# Nanobody substitutions against archaeal ribonuclease P protein component 2

The target was archaeal ribonuclease P protein component 2, a subunit of the enzyme that matures the 5′ ends of transfer RNAs. The site was a largely helical surface mixing hydrophobic and charged side chains. All structures and binding outcomes described here were computational predictions, and none was measured experimentally.

Target sequence: MKDKPLPKSLREKKRYIAFQAYGQGIDQKAIGKAIYTSAGRLLGRLEMAKAGISIITFDEKTKKGILRVSTKYADHAKASLLFIQSIDDQETIVHSLVSSGMLKKAKAVLV

Starting nanobody sequence: QVQLVETGGGLVQPGGSLRLSCTASGFTVSNEIMTWYRQAPGKQRELVAVIFPGDGLTNYTDSVRGRFTISRDNTKNMVYLQMNSLKPEDTAVYYCNVLDSNSWGQGTQVTVSS

A model of the two together, with the target as the first chain:
Amino acid sequence: MKDKPLPKSLREKKRYIAFQAYGQGIDQKAIGKAIYTSAGRLLGRLEMAKAGISIITFDEKTKKGILRVSTKYADHAKASLLFIQSIDDQETIVHSLVSSGMLKKAKAVLV
Amino acid sequence: QVQLVETGGGLVQPGGSLRLSCTASGFTVSNEIMTWYRQAPGKQRELVAVIFPGDGLTNYTDSVRGRFTISRDNTKNMVYLQMNSLKPEDTAVYYCNVLDSNSWGQGTQVTVSS
Repeated sequence: MKDKPLPKSLREKKRYIAFQAYGQGIDQKAIGKAIYTSAGRLLGRLEMAKAGISIITFDEKTKKGILRVSTKYADHAKASLLFIQSIDDQETIVHSLVSSGMLKKAKAVLV
Repeated sequence: QVQLVETGGGLVQPGGSLRLSCTASGFTVSNEIMTWYRQAPGKQRELVAVIFPGDGLTNYTDSVRGRFTISRDNTKNMVYLQMNSLKPEDTAVYYCNVLDSNSWGQGTQVTVSS
């Protein structure tokens, strides 16, 4: 199944990446800090400002969440998840589930 | 159809260097996010390095940053991992892959030992 094109006003701006974390005791503050830190190492200060990464939601029970990122940097954000090795000294794995220009489609995999 | 073959591993003393090669067929490496992973005995496979299409932006796991360099040769459709200042902790089977692929080759063994 293919994604429909974004409305013109959104196509060049944002992607929503649904992601899954594995590990114990991960809250939204911790996962957000880990993602931001990992992406910053890949991109550096200037490109991080352009990437505009933010955590939209994170379910602490399922450890699934959604991040929002500028479309140009969506693949960089996805790769950054894979470089996360630990959170609060606990071994952690994080990976993307889906990337979409539509928040609704990204939220669909959180169930 | 799609195939990735890793070569260049071997036995080396601490402080030594190796260059790993990844030969790709069935796709063009310059169009893909290419990666190196490694798996040490008893450990999970871990991402080591990434190179992006286009601008060639790279990233590395912290334990290899400054020692390893990922690169590609688009005319030969190959990806490389230059490994310098090798440590015993770098001992692992090394794999190249396209980001998000679950299809793994046999890898190439790197052993760093006195």

Residues are numbered sequentially along each chain, not by an antibody convention. The target's Leu42, Leu43, Ala79, Leu82 and Phe83 formed the hydrophobic part of the site, with Arg41, Glu47, Asp75, His76, Lys78, Gln85 and Ser96 supplying polar groups. Each variant was made from, and compared with, the best design so far, called the baseline. All substitutions were in the binder.

## 1. Thr58 to Leu and Leu99 to Met

Thr58 in CDR2 only grazed target Leu42, and Leu99 in CDR3 lightly touched target Ala79 and Leu82. Predicted affinity increased, and both substitutions were carried forward. Leu58 remained peripheral, whereas Met99 packed against the target's Asp75, Ala79 and Leu82. The longer, flexible methionine may have reached this helix more easily, although neither substitution was tested alone.

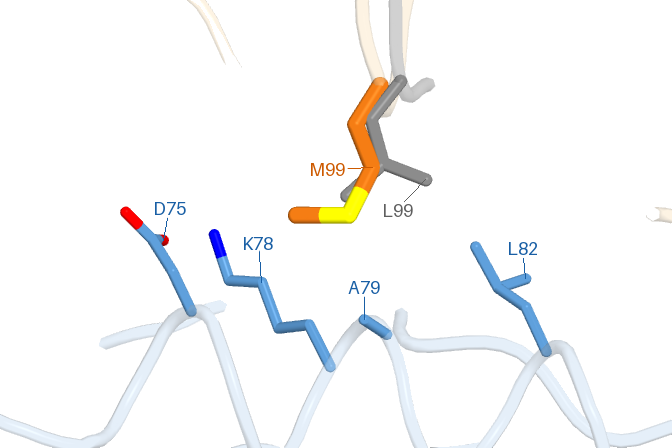
Leu99 to Met beside target Asp75, Lys78, Ala79 and Leu82, with the old side chain gray, the new one orange and target residues blue. Only one of the repeated predictions is pictured each time, with dashes for its possible hydrogen bonds; the text counts only contacts that most of the models share.

## 2. Phe52 to Trp and Leu57 to Arg

In CDR2, Phe52 lay against the target's Leu42, Asp75, His76 and Ala79, and Leu57 also rested on Leu42. Predicted binding was much weaker. The variant could not be placed reliably on the target, so its contacts were unknown. Tryptophan may have been too large for the space between the helices, but a contribution from arginine could not be excluded.

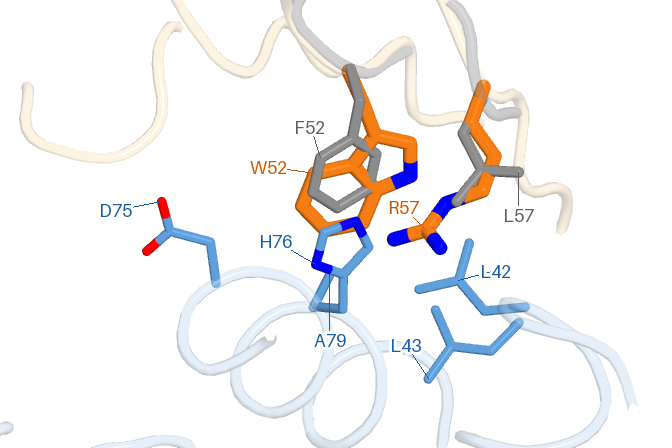
Phe52 to Trp and Leu57 to Arg, overlaid on the baseline pose, with target Leu42, Leu43, Asp75, His76 and Ala79.

## 3. Phe52 to Gln and Leu57 to Met

The same pair of residues, which shared target Leu42, was replaced again. The combination was computed to be strongly unfavorable, and no dependable binding mode emerged. Methionine preserved the hydrophobic character of position 57, so the likelier cause was the exchange of an aromatic ring for a polar amide.

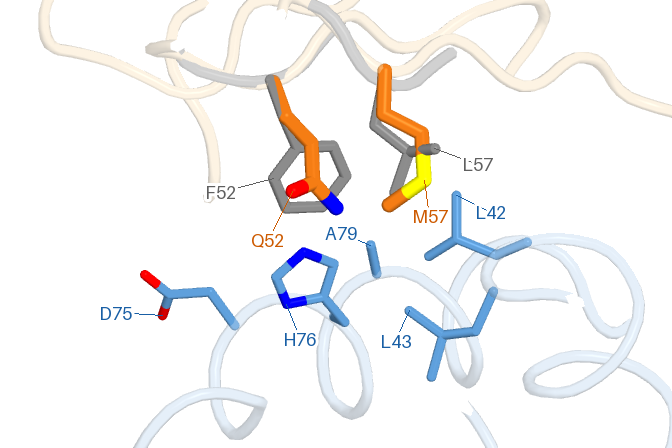
Phe52 to Gln and Leu57 to Met, overlaid on the baseline pose, with target Leu42, Leu43, Asp75, His76 and Ala79.

## 4. Ile33 to Thr

Ile33 in CDR1 packed against target Asp75. This substitution was predicted to boost binding, and it entered the baseline. Thr33 formed a hydrogen bond to Asp75. Threonine keeps the β-branching of isoleucine but adds a hydroxyl, which probably suited the carboxylate better than a purely hydrocarbon neighbor did.

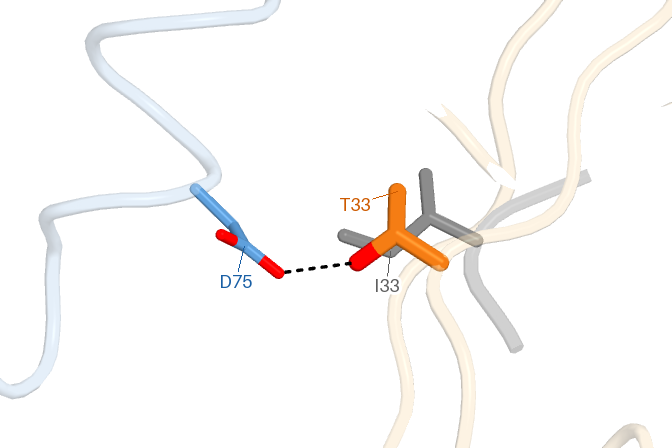
Ile33 to Thr beside target Asp75.

## 5. Phe52 to Met and Leu57 to Tyr

Phe52 spanned the target's Leu42, Asp75, His76 and Ala79, with Leu57 alongside on Leu42. Predicted affinity decreased sharply. Met52 kept the partners of phenylalanine, while Tyr57 contacted target Leu43, Glu47 and His76 and hydrogen-bonded to Glu47. Elsewhere, Thr33 lost its bond to target Asp75, Asn59 left target Leu42, and Thr61 left target Phe83. These losses suggested a shift of the binder that the new hydrogen bond did not offset.

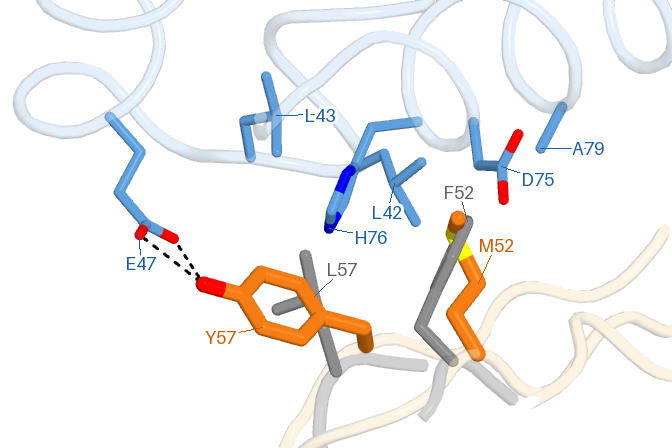
Phe52 to Met and Leu57 to Tyr with target Leu42, Leu43, Glu47, Asp75, His76 and Ala79.

## 6. Phe52 to Leu and Asn59 to Ser

Phe52 bridged target Leu42 and the Asp75 helix, while Asn59 in CDR2 touched target Leu42 and Phe83. The pair was predicted to diminish binding greatly. Leu52 retained only Asp75 and His76, and Ser59 only Phe83, although binder Asp100 gained a hydrogen bond to target Ser96. Both smaller side chains had withdrawn from Leu42, and poorer burial of that hydrophobic residue was a plausible cause.

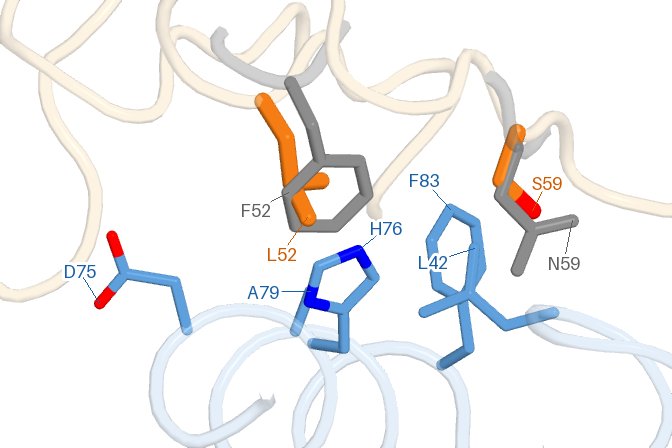
Phe52 to Leu and Asn59 to Ser with target Leu42, Asp75, His76, Ala79 and Phe83.

## 7. Phe52 to Gln

Here the ring contacting target Leu42, Asp75, His76 and Ala79 was replaced on its own. Predicted binding was far weaker, and the placement of the binder was uncertain. Glutamine alone was therefore enough to produce a loss like that of variant 3, presumably because an amide could not supply the ring's broad nonpolar surface.

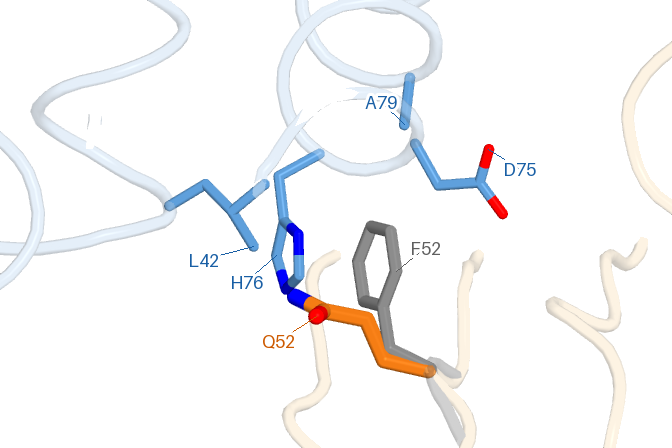
Phe52 to Gln, overlaid on the baseline pose, with target Leu42, Asp75, His76 and Ala79.

## 8. Thr33 to Ser and Asp100 to Glu

Thr33 hydrogen-bonded to target Asp75, and Asp100 in CDR3 formed a salt bridge with target Lys78. A large decrease in predicted affinity followed, with no trustworthy pose. Both substitutions preserved the polar group, so geometry may have mattered: serine lacks the methyl that helps orient threonine, and glutamate holds its charge farther out. Their effects could not be separated.

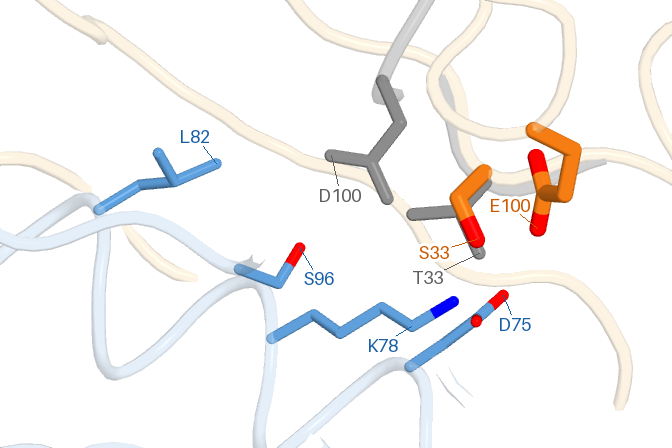
Thr33 to Ser and Asp100 to Glu, overlaid on the baseline pose, with target Asp75, Lys78, Leu82 and Ser96.

## 9. Thr33 to Arg and Val50 to Phe

Thr33 was bonded to target Asp75, and Val50 in CDR2 rested on target Phe83. These substitutions were computed to be highly unfavorable, and the complex was not modelled convincingly. Arginine could in principle pair with aspartate, and phenylalanine with another ring, but either may have been too bulky here.

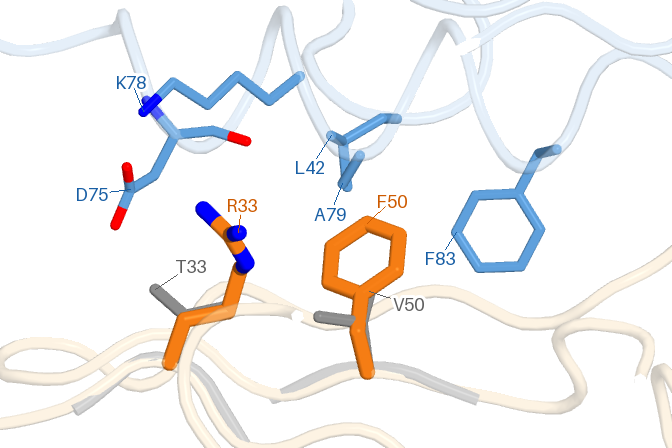
Thr33 to Arg and Val50 to Phe, overlaid on the baseline pose, with target Leu42, Asp75, Lys78, Ala79 and Phe83.

## 10. Phe52 to Ile

Phe52 covered the target's Leu42, Asp75, His76 and Ala79. With isoleucine there, predicted affinity decreased steeply. Ile52 reached Leu42 and His76 but not Asp75 or Ala79, and framework Glu46 lost its hydrogen bond to target Gln85. Hydrophobicity alone seemed insufficient, probably because a short, branched side chain could not fill the space of a flat ring.

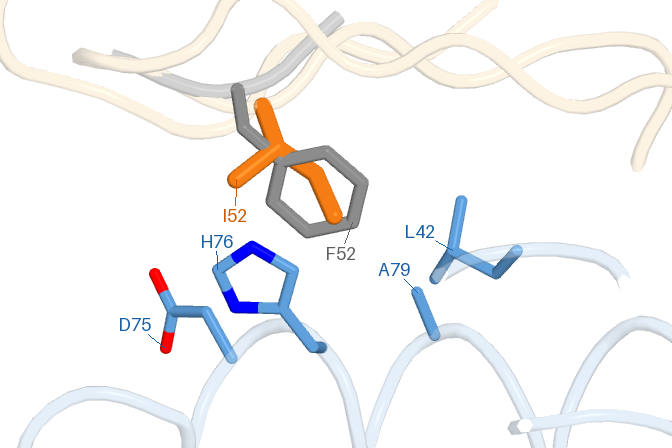
Phe52 to Ile with target Leu42, Asp75, His76 and Ala79.

## 11. Leu57 to Lys and Met99 to Leu

Leu57 touched target Leu42, and Met99 at this stage touched target Asp75 and Ala79. Predicted binding was stronger, and both substitutions were retained, returning position 99 to its starting residue. Lys57 lay against target Leu43 and Glu47, Leu99 contacted only Asp75, and Thr33 added packing against Asp75. Lysine may have suited this edge by offering a hydrocarbon stem to the leucine and a positive charge near the glutamate. However, no salt bridge was seen, and its contribution was not isolated.

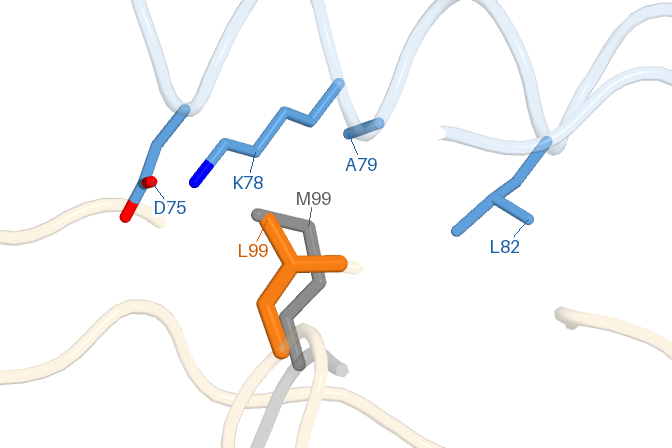
Met99 to Leu with target Asp75, Lys78, Ala79 and Leu82.

## 12. Phe52 to Ala and Leu58 to Arg

Phe52 sat between target Leu42 and the Asp75 helix, whereas Leu58 merely brushed Leu42. The changes were predicted to diminish binding severely, and no credible pose was obtained. Given the marginal contact at position 58, removal of the ring was the more probable explanation.

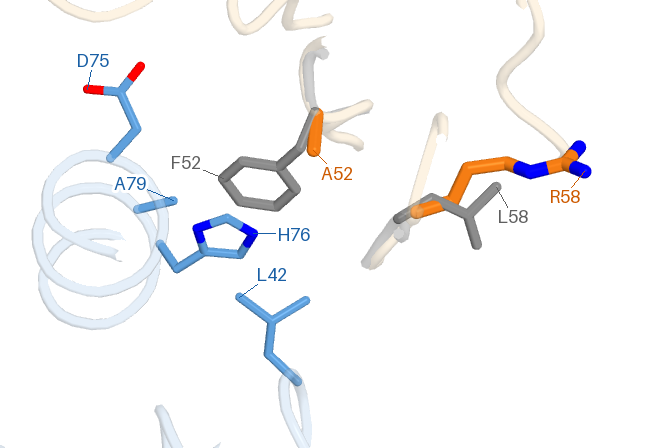
Phe52 to Ala and Leu58 to Arg, overlaid on the baseline pose, with target Leu42, Asp75, His76 and Ala79.

## 13. Leu99 to Ile

Leu99 packed against target Asp75. Predicted affinity was essentially unchanged, and the baseline kept leucine. Ile99 instead contacted the target's Lys78, Ala79 and Leu82. The position appeared to tolerate differently shaped aliphatic side chains, and wider contact brought no evident advantage.

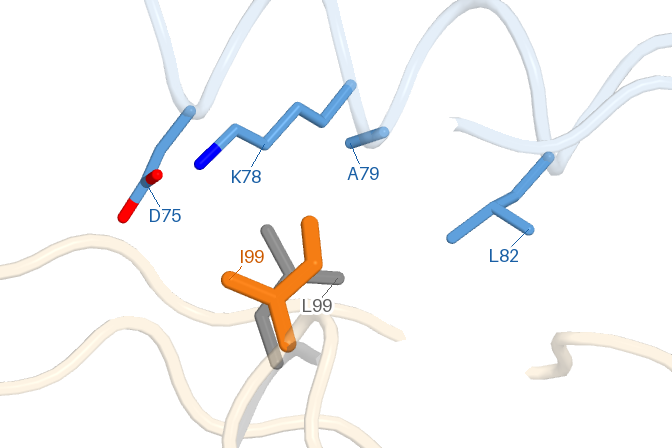
Leu99 to Ile with target Asp75, Lys78, Ala79 and Leu82.

## 14. Lys57 to Met and Leu99 to Gln

Lys57 adjoined target Leu43 and Glu47, and Leu99 adjoined target Asp75. The computed effect was strongly unfavorable, leaving the binding mode unresolved. The variant both removed a positive charge near Glu47 and put a polar group near target Ala79 and Leu82, and either could have been responsible.

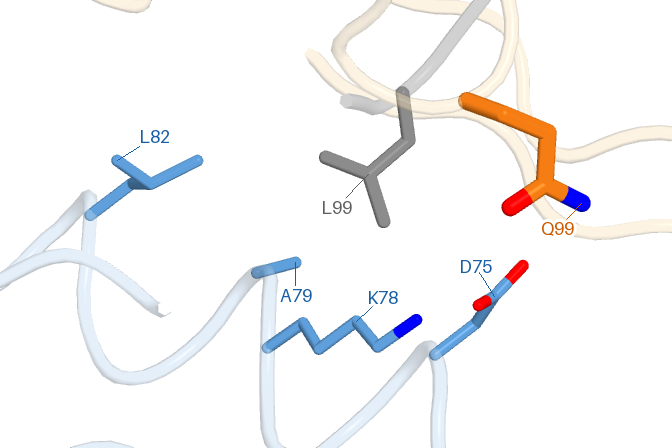
Leu99 to Gln, overlaid on the baseline pose, with target Asp75, Lys78, Ala79 and Leu82.

## 15. Phe52 to Tyr

This substitution added a hydroxyl to the ring lying against target Leu42, Asp75, His76 and Ala79. Predicted binding became much weaker. Tyr52 kept these partners except Ala79, and binder Asn59 lost contact with target Phe83. The hydroxyl formed no evident hydrogen bond to the target and may have displaced the ring, though these modest changes did not fully explain so large a loss.

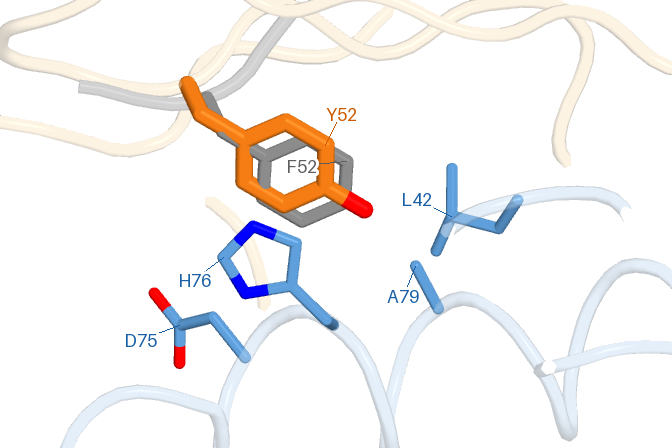
Phe52 to Tyr with target Leu42, Asp75, His76 and Ala79.

## 16. Thr33 to His and Val50 to Arg

Thr33 both packed against and hydrogen-bonded to target Asp75, while Val50 contacted target Phe83. Predicted affinity decreased greatly, and the binder had no well-defined position. As in variant 9, both compact residues had been enlarged, so crowding was plausible. Arginine also introduced a charge beside a hydrophobic patch.

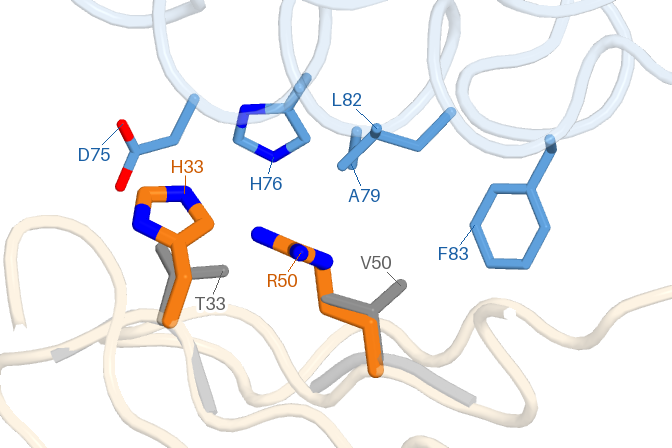
Thr33 to His and Val50 to Arg, overlaid on the baseline pose, with target Asp75, His76, Ala79, Leu82 and Phe83.

## Resulting design and preferences of the site

Variant 11 was the best design overall, differing from the start by Ile33 to Thr, Leu57 to Lys and Thr58 to Leu. Its predicted binding was far stronger than that of the starting nanobody, although confidence in the modelled interface was only moderate.

Final nanobody sequence: QVQLVETGGGLVQPGGSLRLSCTASGFTVSNETMTWYRQAPGKQRELVAVIFPGDGKLNYTDSVRGRFTISRDNTKNMVYLQMNSLKPEDTAVYYCNVLDSNSWGQGTQVTVSS

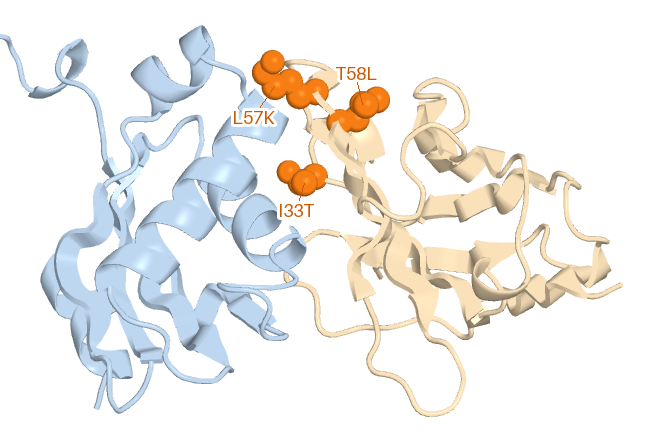
The final complex, with the target pale blue, the binder pale orange and side chains that differ from the start as orange spheres.

Above all, the predictions favored phenylalanine at binder position 52, between target Leu42 and the helix bearing Asp75, His76 and Ala79. Every replacement was computed to be strongly unfavorable, with Gln, Ile and Tyr each tested alone. The binder's Leu47, Val50, Asn59 and Thr61 covered the neighboring hydrophobic patch around target Phe83.

Among polar contacts, the predictions favored threonine at position 33 against target Asp75. The best model also paired binder Asp100 with target Lys78 and Ser96, Asp62 with target Arg41, Asp55 with target His76, and Thr61 with target Gln85, although these were not tested individually. Lysine at position 57, near target Glu47, was part of a favorable pair, and position 99 accepted the nonpolar Leu, Ile or Met.

The predictions argued chiefly against altering Phe52. On the weaker evidence of paired substitutions, they also argued against enlarging positions 33 and 50, shortening Thr33 or Asn59, lengthening Asp100, and making position 99 polar.